# Fitting an antibody to the helices of tubulin-specific chaperone A

A tryptophan stands out among the charged side chains on a helical face of tubulin-specific chaperone A from Musaceae, the banana family. The binder, an antibody Fv, surrounds it with residues from both chains.

Target sequence: MGNANSIPEAQRTMQRQLQYCQEMRAQLQCQLSSLETLAWRRKDEIERNMADSTRNFGILKDCLDELEQVDSIFQHLSTKKSICEKEVARLSDELNDLDPESAARAGEHSPETSAEIRESPESDLQ

Starting design: VH: EVQLVESGGGLIQPGGSLRLSCAASGLTISKNNMHWVRQAPGKGLEWVSVLQSDGSIYYADSVKGRFTISRNNSKNTLYLQMNSLRAEDTAIYYCARSFFRPIDSWGQGTLVTVSS VL: DIQMTQSPSSVSASVGDRVTITCRASQGISDRVAWYQQKPGKAPQLLIYAASNLRSGVPPRFSGSGSGTDFTLTITSLQPEDFASYYCQQTGSDTTYTFGGGTKVEIK

Modelled complex:
Amino acid sequence: MGNANSIPEAQRTMQRQLQYCQEMRAQLQCQLSSLETLAWRRKDEIERNMADSTRNFGILKDCLDELEQVDSIFQHLSTKKSICEKEVARLSDELNDLDPESAARAGEHSPETSAEIRESPESDLQ
Amino acid sequence: EVQLVESGGGLIQPGGSLRLSCAASGLTISKNNMHWVRQAPGKGLEWVSVLQSDGSIYYADSVKGRFTISRNNSKNTLYLQMNSLRAEDTAIYYCARSFFRPIDSWGQGTLVTVSS
Amino acid sequence: DIQMTQSPSSVSASVGDRVTITCRASQGISDRVAWYQQKPGKAPQLLIYAASNLRSGVPPRFSGSGSGTDFTLTITSLQPEDFASYYCQQTGSDTTYTFGGGTKVEIK
């Protein structure tokens, strides 16, 4: 008989893909936040050490070496996060085109209707 | 230790052009993410543009197509070329450097006034 | 682009008061928020990075909190030198560096 399940199955597949991309984005955000915090703590440590009359060049070298490594990793992960953000946006748009109510679960609302002219509340289609 | 010194501000008529400069010491502009941030008198901070260490360039929507960020590596100087100036471009313009995204160094600013 | 809605736009308070400033991001940015202090006639200075980490030399009466979309900067026991404007900034984008509208803290 007819294929009554084809749209809901495609929506479920895209919802799973969207959830996966959102989880990856969250993991990358967490890693980038940790790298930022580490970088700033090392910068603060360098600043304290430079102000102290009893400087420790071993600590300064270790902090500077670590910052160079952190910078390289940060740039790499930032690129991966940008790719994930583009994929989240793409999947969200495709879910909107397929079914506005599924898009509401993914953070989008129904499109506007002529009911706005006729006064209809709602609109967070959006 | 890091010093950023802006110059080139002044009074200009609407539709005019102006180029701001930012001379840096204590950092190498080509190895850093460098920004312009502006502040209209009595108003808040507005991010304008970044020139990233990898050469990537981004602008705020309010200045796209009118402003161009650039650098001269041998002079260790950042520039902002501002064309088609409007009254709403009146502001103090800060040169700035970001370190892992937060901005950790700011210049003193240079005033641009766009007025008939 | 990520928008940052900051409130209040101004507050009048007495020395010793607790001041709370809020910032809301238009989308989730985990803890990717920086806070700046700008004293009159001066350039801004970074107070807090990654929502809650105080920079070296920032007095402990300053604190930041929040994750996701809602963030706060709190000043406990306000001092005369805290008379300034405060700004949040999203640090969750690779391409934009949007500031909140700012909060002017005035000492009564």

All structures and binding outcomes here are computational estimates, and none has been measured. Binder residues carry H: for the heavy chain or L: for the light chain and are numbered sequentially along each. Target residues, such as that tryptophan, Trp40, have no prefix. Each design is built from the running best, initially the starting design, and compared with it.

## The heavy-chain loops

What does H:R101I do in CDR-H3, the third heavy-chain binding loop?

Result: Predicted affinity is far lower, and the substitution is dropped. H:Arg101 lies against Phe74, near the like charge of Lys81. Isoleucine would remove that possible repulsion, but the variant cannot be placed reliably on the target. Arginine's reach or charge may matter more than the repulsion.

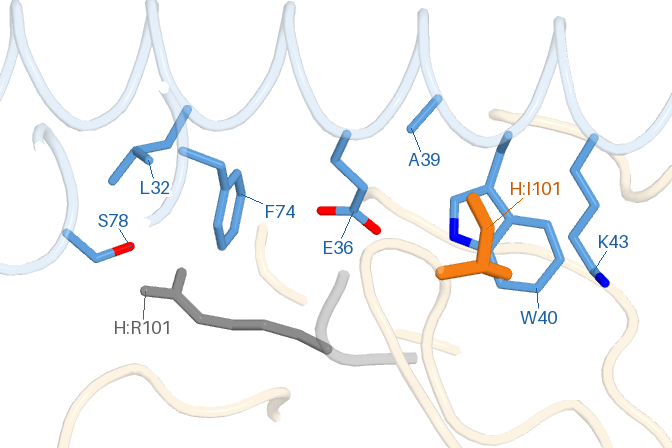
H:R101I laid onto the earlier pose near Glu36, Phe74 and Ser78, with the old side chain gray, the new one orange and target residues blue. Only one of the repeated predictions is pictured each time, with dashes for its possible hydrogen bonds; the text goes by what most predictions agree on, which may be fewer bonds.

How does H:P102K fare one position along?

Result: Predicted affinity is about the same, so proline stays. Both side chains rest against Glu36 and Trp40, and lysine adds a salt bridge to Glu36. New contacts also form with Glu68 and Asp71. The cost of stripping water from a flexible, charged side chain may offset these gains.

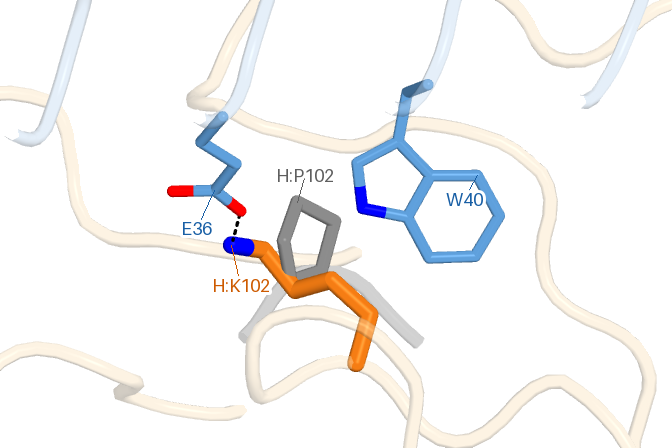
H:P102K with target Glu36 and Trp40.

What follows from H:F99I + H:D104P?

Result: The pair is expected to reduce affinity sharply and is discarded. H:Phe99 nestles against Ala39, Trp40, Lys43 and Leu67, while H:Asp104 touches Trp40 and forms a salt bridge with Lys43. No dependable pose emerges for the variant. Losing the ring, losing the charge or constraining the loop with proline could each be responsible.

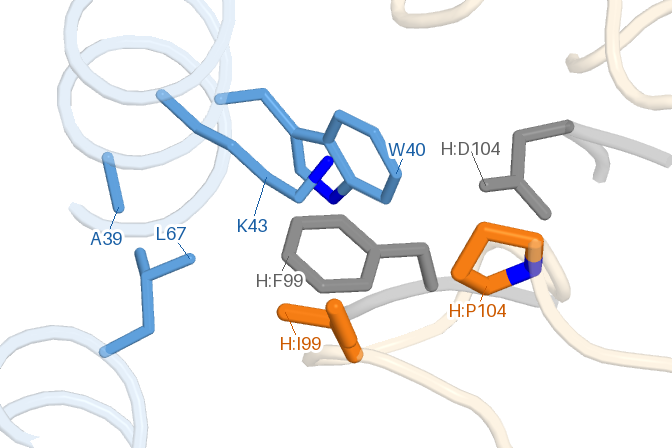
H:F99I + H:D104P with target Ala39, Trp40, Lys43 and Leu67.

What happens when H:Q52E + H:F100L alters CDR-H2 and CDR-H3 together?

Result: Predicted affinity is higher, and this becomes the running best. H:Glu52 hydrogen-bonds to Gln75, whereas glutamine has no steady partner. H:Leu100 keeps phenylalanine's contacts with Glu36, Val70, Asp71 and Phe74, trades Ala39 for Trp40, and adds a backbone hydrogen bond to Asp71.

The binder also shifts, bringing H:Asn33 to Asp71 and Gln75 and pairing H:Arg97 with Glu68. The smaller leucine may let the loop settle differently, though neither substitution can be credited alone.

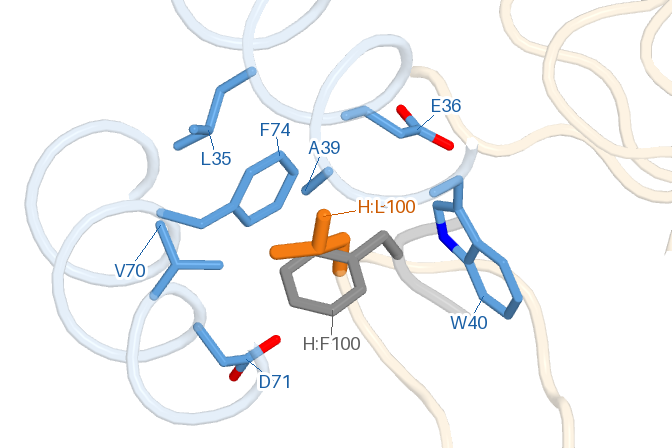
H:F100L with target Glu36, Trp40, Val70, Asp71 and Phe74.

## Both chains around Trp40 and Phe74

What is the effect of L:R55H in CDR-L2?

Result: Predicted binding is essentially unchanged, and arginine is retained. L:Arg55 leans on Trp40 and forms salt bridges with Asp44 and Glu47. Histidine offers only a hydrogen bond to Asp44, which suggests that those salt bridges bring little net benefit.

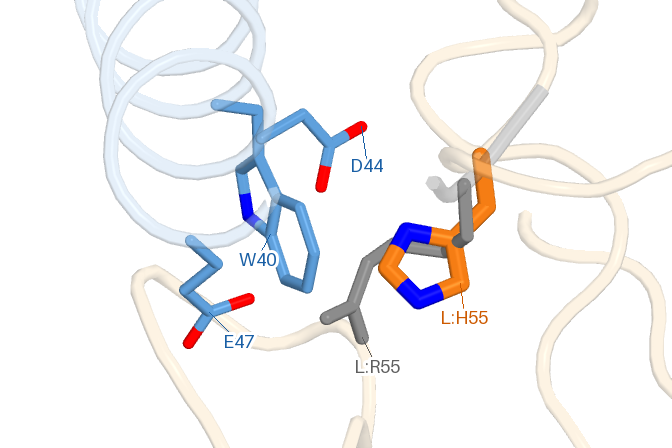
L:R55H with target Trp40, Asp44 and Glu47.

How does the interface respond to H:F99W + L:S56D?

Result: This design is predicted to diminish binding and is set aside. H:Trp99 keeps most of phenylalanine's neighbours but exchanges Glu68 for Leu67, and the H:Arg97 salt bridge to Glu68 disappears. L:Asp56 still touches Asp44 and gains a salt bridge to Arg48, but now two acids sit together. Either the bulkier ring or that repulsion could explain the loss.

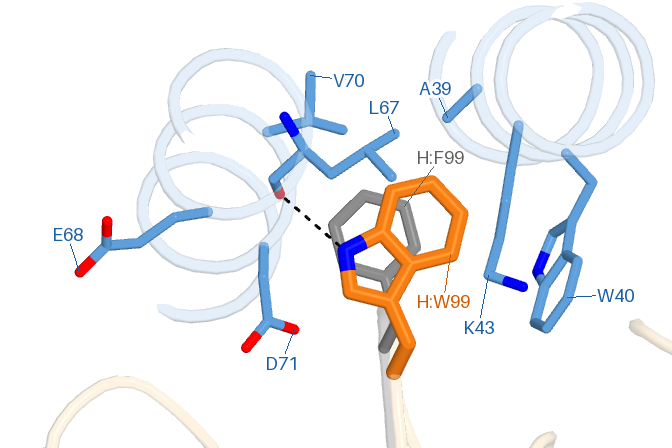
H:F99W with target Trp40, Lys43, Leu67 and Glu68.

What comes of H:R101D + L:G28N?

Result: Predicted affinity is much lower, so neither substitution is kept. In the running best, H:Arg101 meets Phe74 and hydrogen-bonds to Ser78, while L:Gly28 makes no consistent contact. The variant's placement is uncertain. The charge reversal is the likelier cause, since it alters a contacting residue, but it is not tested alone.

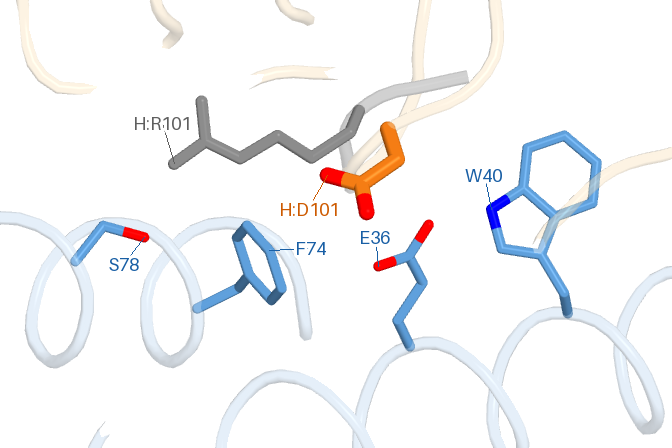
H:R101D laid onto the earlier pose, with target Glu36, Trp40, Phe74 and Ser78.

What does exchanging an acid for its amide, L:D31N, do in CDR-L1?

Result: The substitution is expected to enhance affinity and joins the running best. L:Asp31 only grazes Thr37, whereas asparagine hydrogen-bonds to both Ser33 and Thr37. An amide can donate as well as accept hydrogen bonds, which plausibly suits these two hydroxyls and outweighs light-chain contacts lost at Glu36 and Arg41.

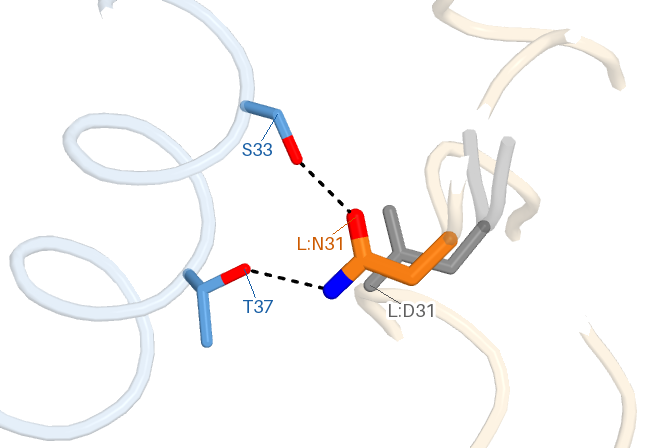
L:D31N with target Ser33 and Thr37.

## CDR-H3 and its light-chain neighbours

Where does H:S53N + H:L100F lead?

Result: A large drop in affinity is predicted, and the running best stands. H:Ser53 brushes Asp71 and Gln75, and asparagine brushes only Gln75. H:Phe100 trades Trp40 back for Ala39 and loses the backbone hydrogen bond to Asp71.

The pose moves, breaking the links from H:Asn33 to Asp71 and from H:Arg97 to Glu68, although H:Arg101 gains a salt bridge to Glu36. This partly undoes the earlier rearrangement and suggests that leucine fits better, but both comparisons include a second substitution.

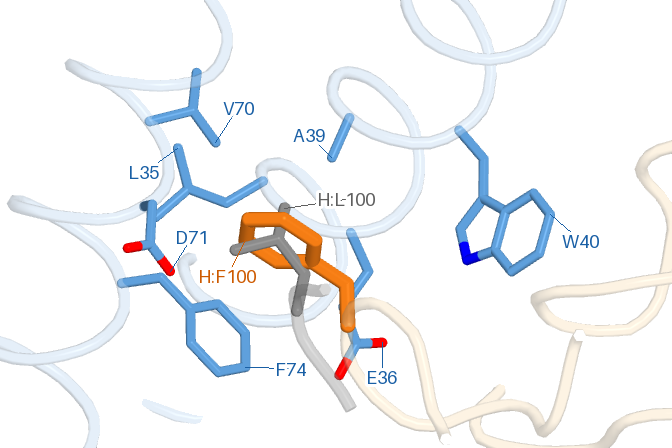
H:L100F with target Glu36, Ala39, Trp40, Asp71 and Phe74.

What about a neutral, polar side chain through H:R101N?

Result: It is predicted to diminish binding greatly and is not adopted. Arginine lies against Phe74, while the asparagine variant finds no convincing pose. A long, positive side chain can form a cation–π interaction with an aromatic ring, which may be what is missing.

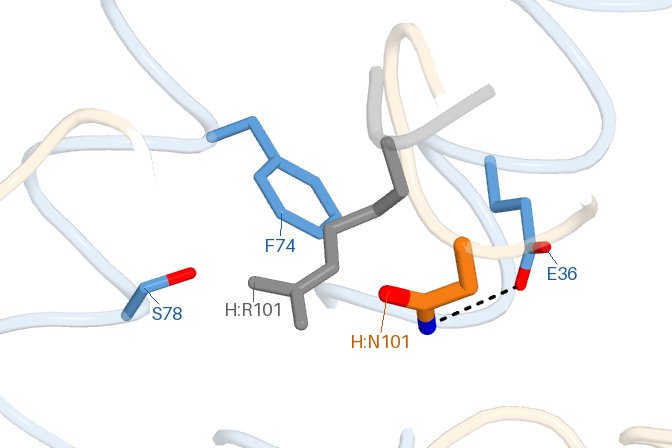
H:R101N with target Glu36, Phe74 and Ser78.

How does the charge reversal H:R97E play out?

Result: Predicted affinity falls steeply, so arginine remains. H:Arg97 sits near the positive Lys43 but pairs with the negative Glu68. Glutamate might attract the first, yet it would probably repel the second. Without a trustworthy pose for the variant, this remains an inference.

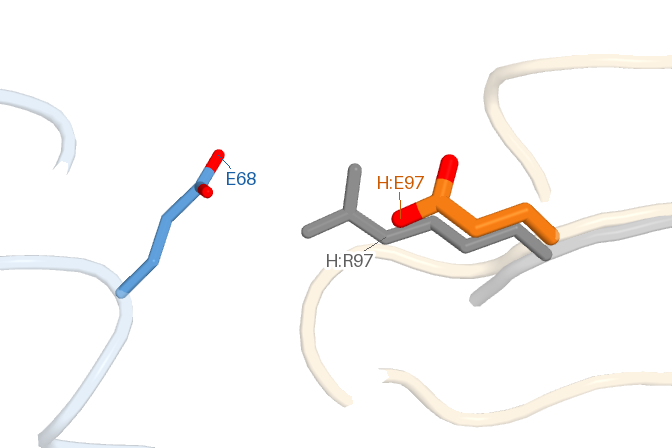
H:R97E laid onto the earlier pose, with target Glu68.

What does L:Y49I + L:D94H do across the framework and CDR-L3?

Result: The combination is expected to reduce affinity and is left behind. L:Tyr49 spans Trp40, Arg41 and Asp44, while isoleucine reaches only Trp40. L:His94 still touches Ser78 but lacks aspartate's hydrogen bond to it and salt bridge to Lys81. H:Arg97 also parts from Glu68. Both sites lose contacts, so either could contribute.

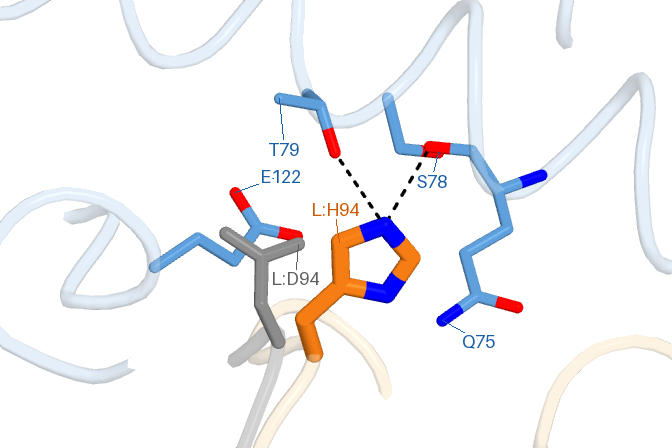
L:D94H, with the old binder laid onto the new pose, near target Gln75, Ser78, Thr79 and Glu122.

What happens with the small hydroxyl side chain of H:R101S?

Result: Affinity is predicted to be far lower, and the running best holds. Serine scarcely reaches Phe74, arginine's packing partner. The binder shifts, and neighbouring loop residues lose contacts with Glu68 and Asp71. H:Arg101 may therefore help position the whole loop.

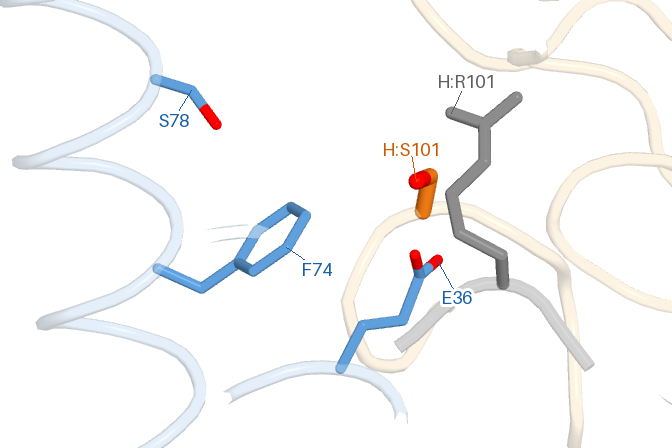
H:R101S with target Glu36, Phe74 and Ser78.

How does a branched hydrocarbon side chain fare in H:P102I?

Result: It is predicted to boost binding and is carried forward. Like proline, isoleucine rests against Glu36 and Trp40. The new contacts lie elsewhere: L:Gly92 makes a backbone hydrogen bond to Lys81 and L:Asp94 meets Ser82, though L:Arg32 approaches the like charge of Lys81. Isoleucine may fill the space beside Trp40 better, but its unchanged partners do not establish that.

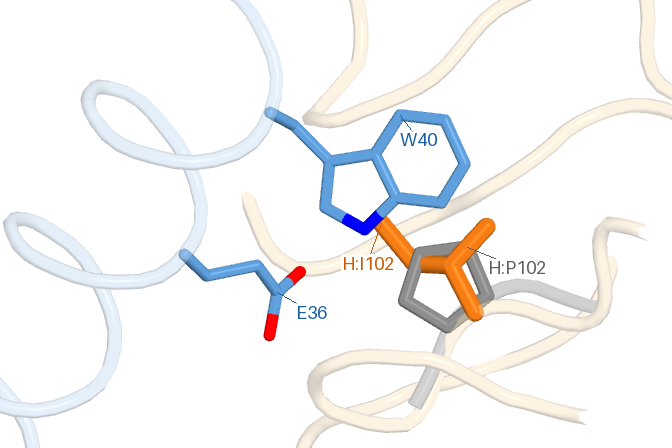
H:P102I, with the old binder laid onto the new pose, beside target Glu36 and Trp40.

## The whole interface

The best design overall carries H:Q52E + H:F100L + H:P102I + L:D31N. Its predicted affinity is far higher than the starting design's, and its interface is modelled with confidence.

Final design: VH: EVQLVESGGGLIQPGGSLRLSCAASGLTISKNNMHWVRQAPGKGLEWVSVLESDGSIYYADSVKGRFTISRNNSKNTLYLQMNSLRAEDTAIYYCARSFLRIIDSWGQGTLVTVSS VL: DIQMTQSPSSVSASVGDRVTITCRASQGISNRVAWYQQKPGKAPQLLIYAASNLRSGVPPRFSGSGSGTDFTLTITSLQPEDFASYYCQQTGSDTTYTFGGGTKVEIK

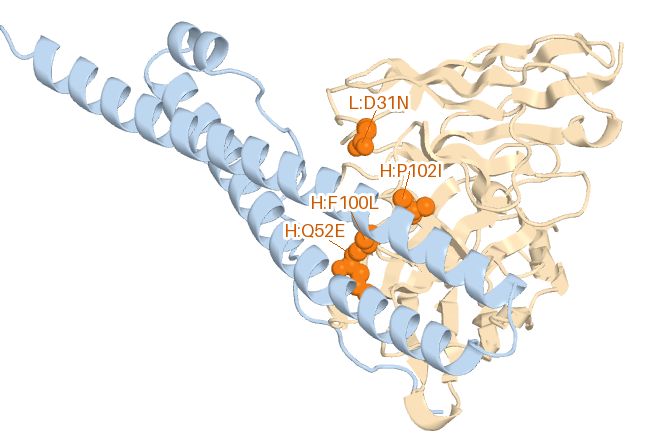
The final complex, with the target pale blue, the binder pale orange and side chains that differ from the start as orange spheres.

The predictions favor a hydrophobic CDR-H3 core covering Trp40, Val70 and Phe74: aromatic H:Phe99, with aliphatic H:Leu100 and H:Ile102. Two arginines accompany it, H:Arg101 against Phe74 and H:Arg97 paired with Glu68.

Around this core, they favor an amide at L:Asn31 facing Ser33 and Thr37. They are also consistent with keeping the ring of L:Tyr49 on Trp40, and the acids H:Asp104 and L:Asp94 opposite Lys43 and Lys81. Evidence for these three, as for H:Phe99 and H:Leu100, comes only from paired substitutions.

The predictions argue against replacing H:Arg101, reversing the charge of H:Arg97 and, less certainly, enlarging H:Phe99 or H:Leu100. On this surface, an extra salt bridge alone is no assurance of higher predicted affinity.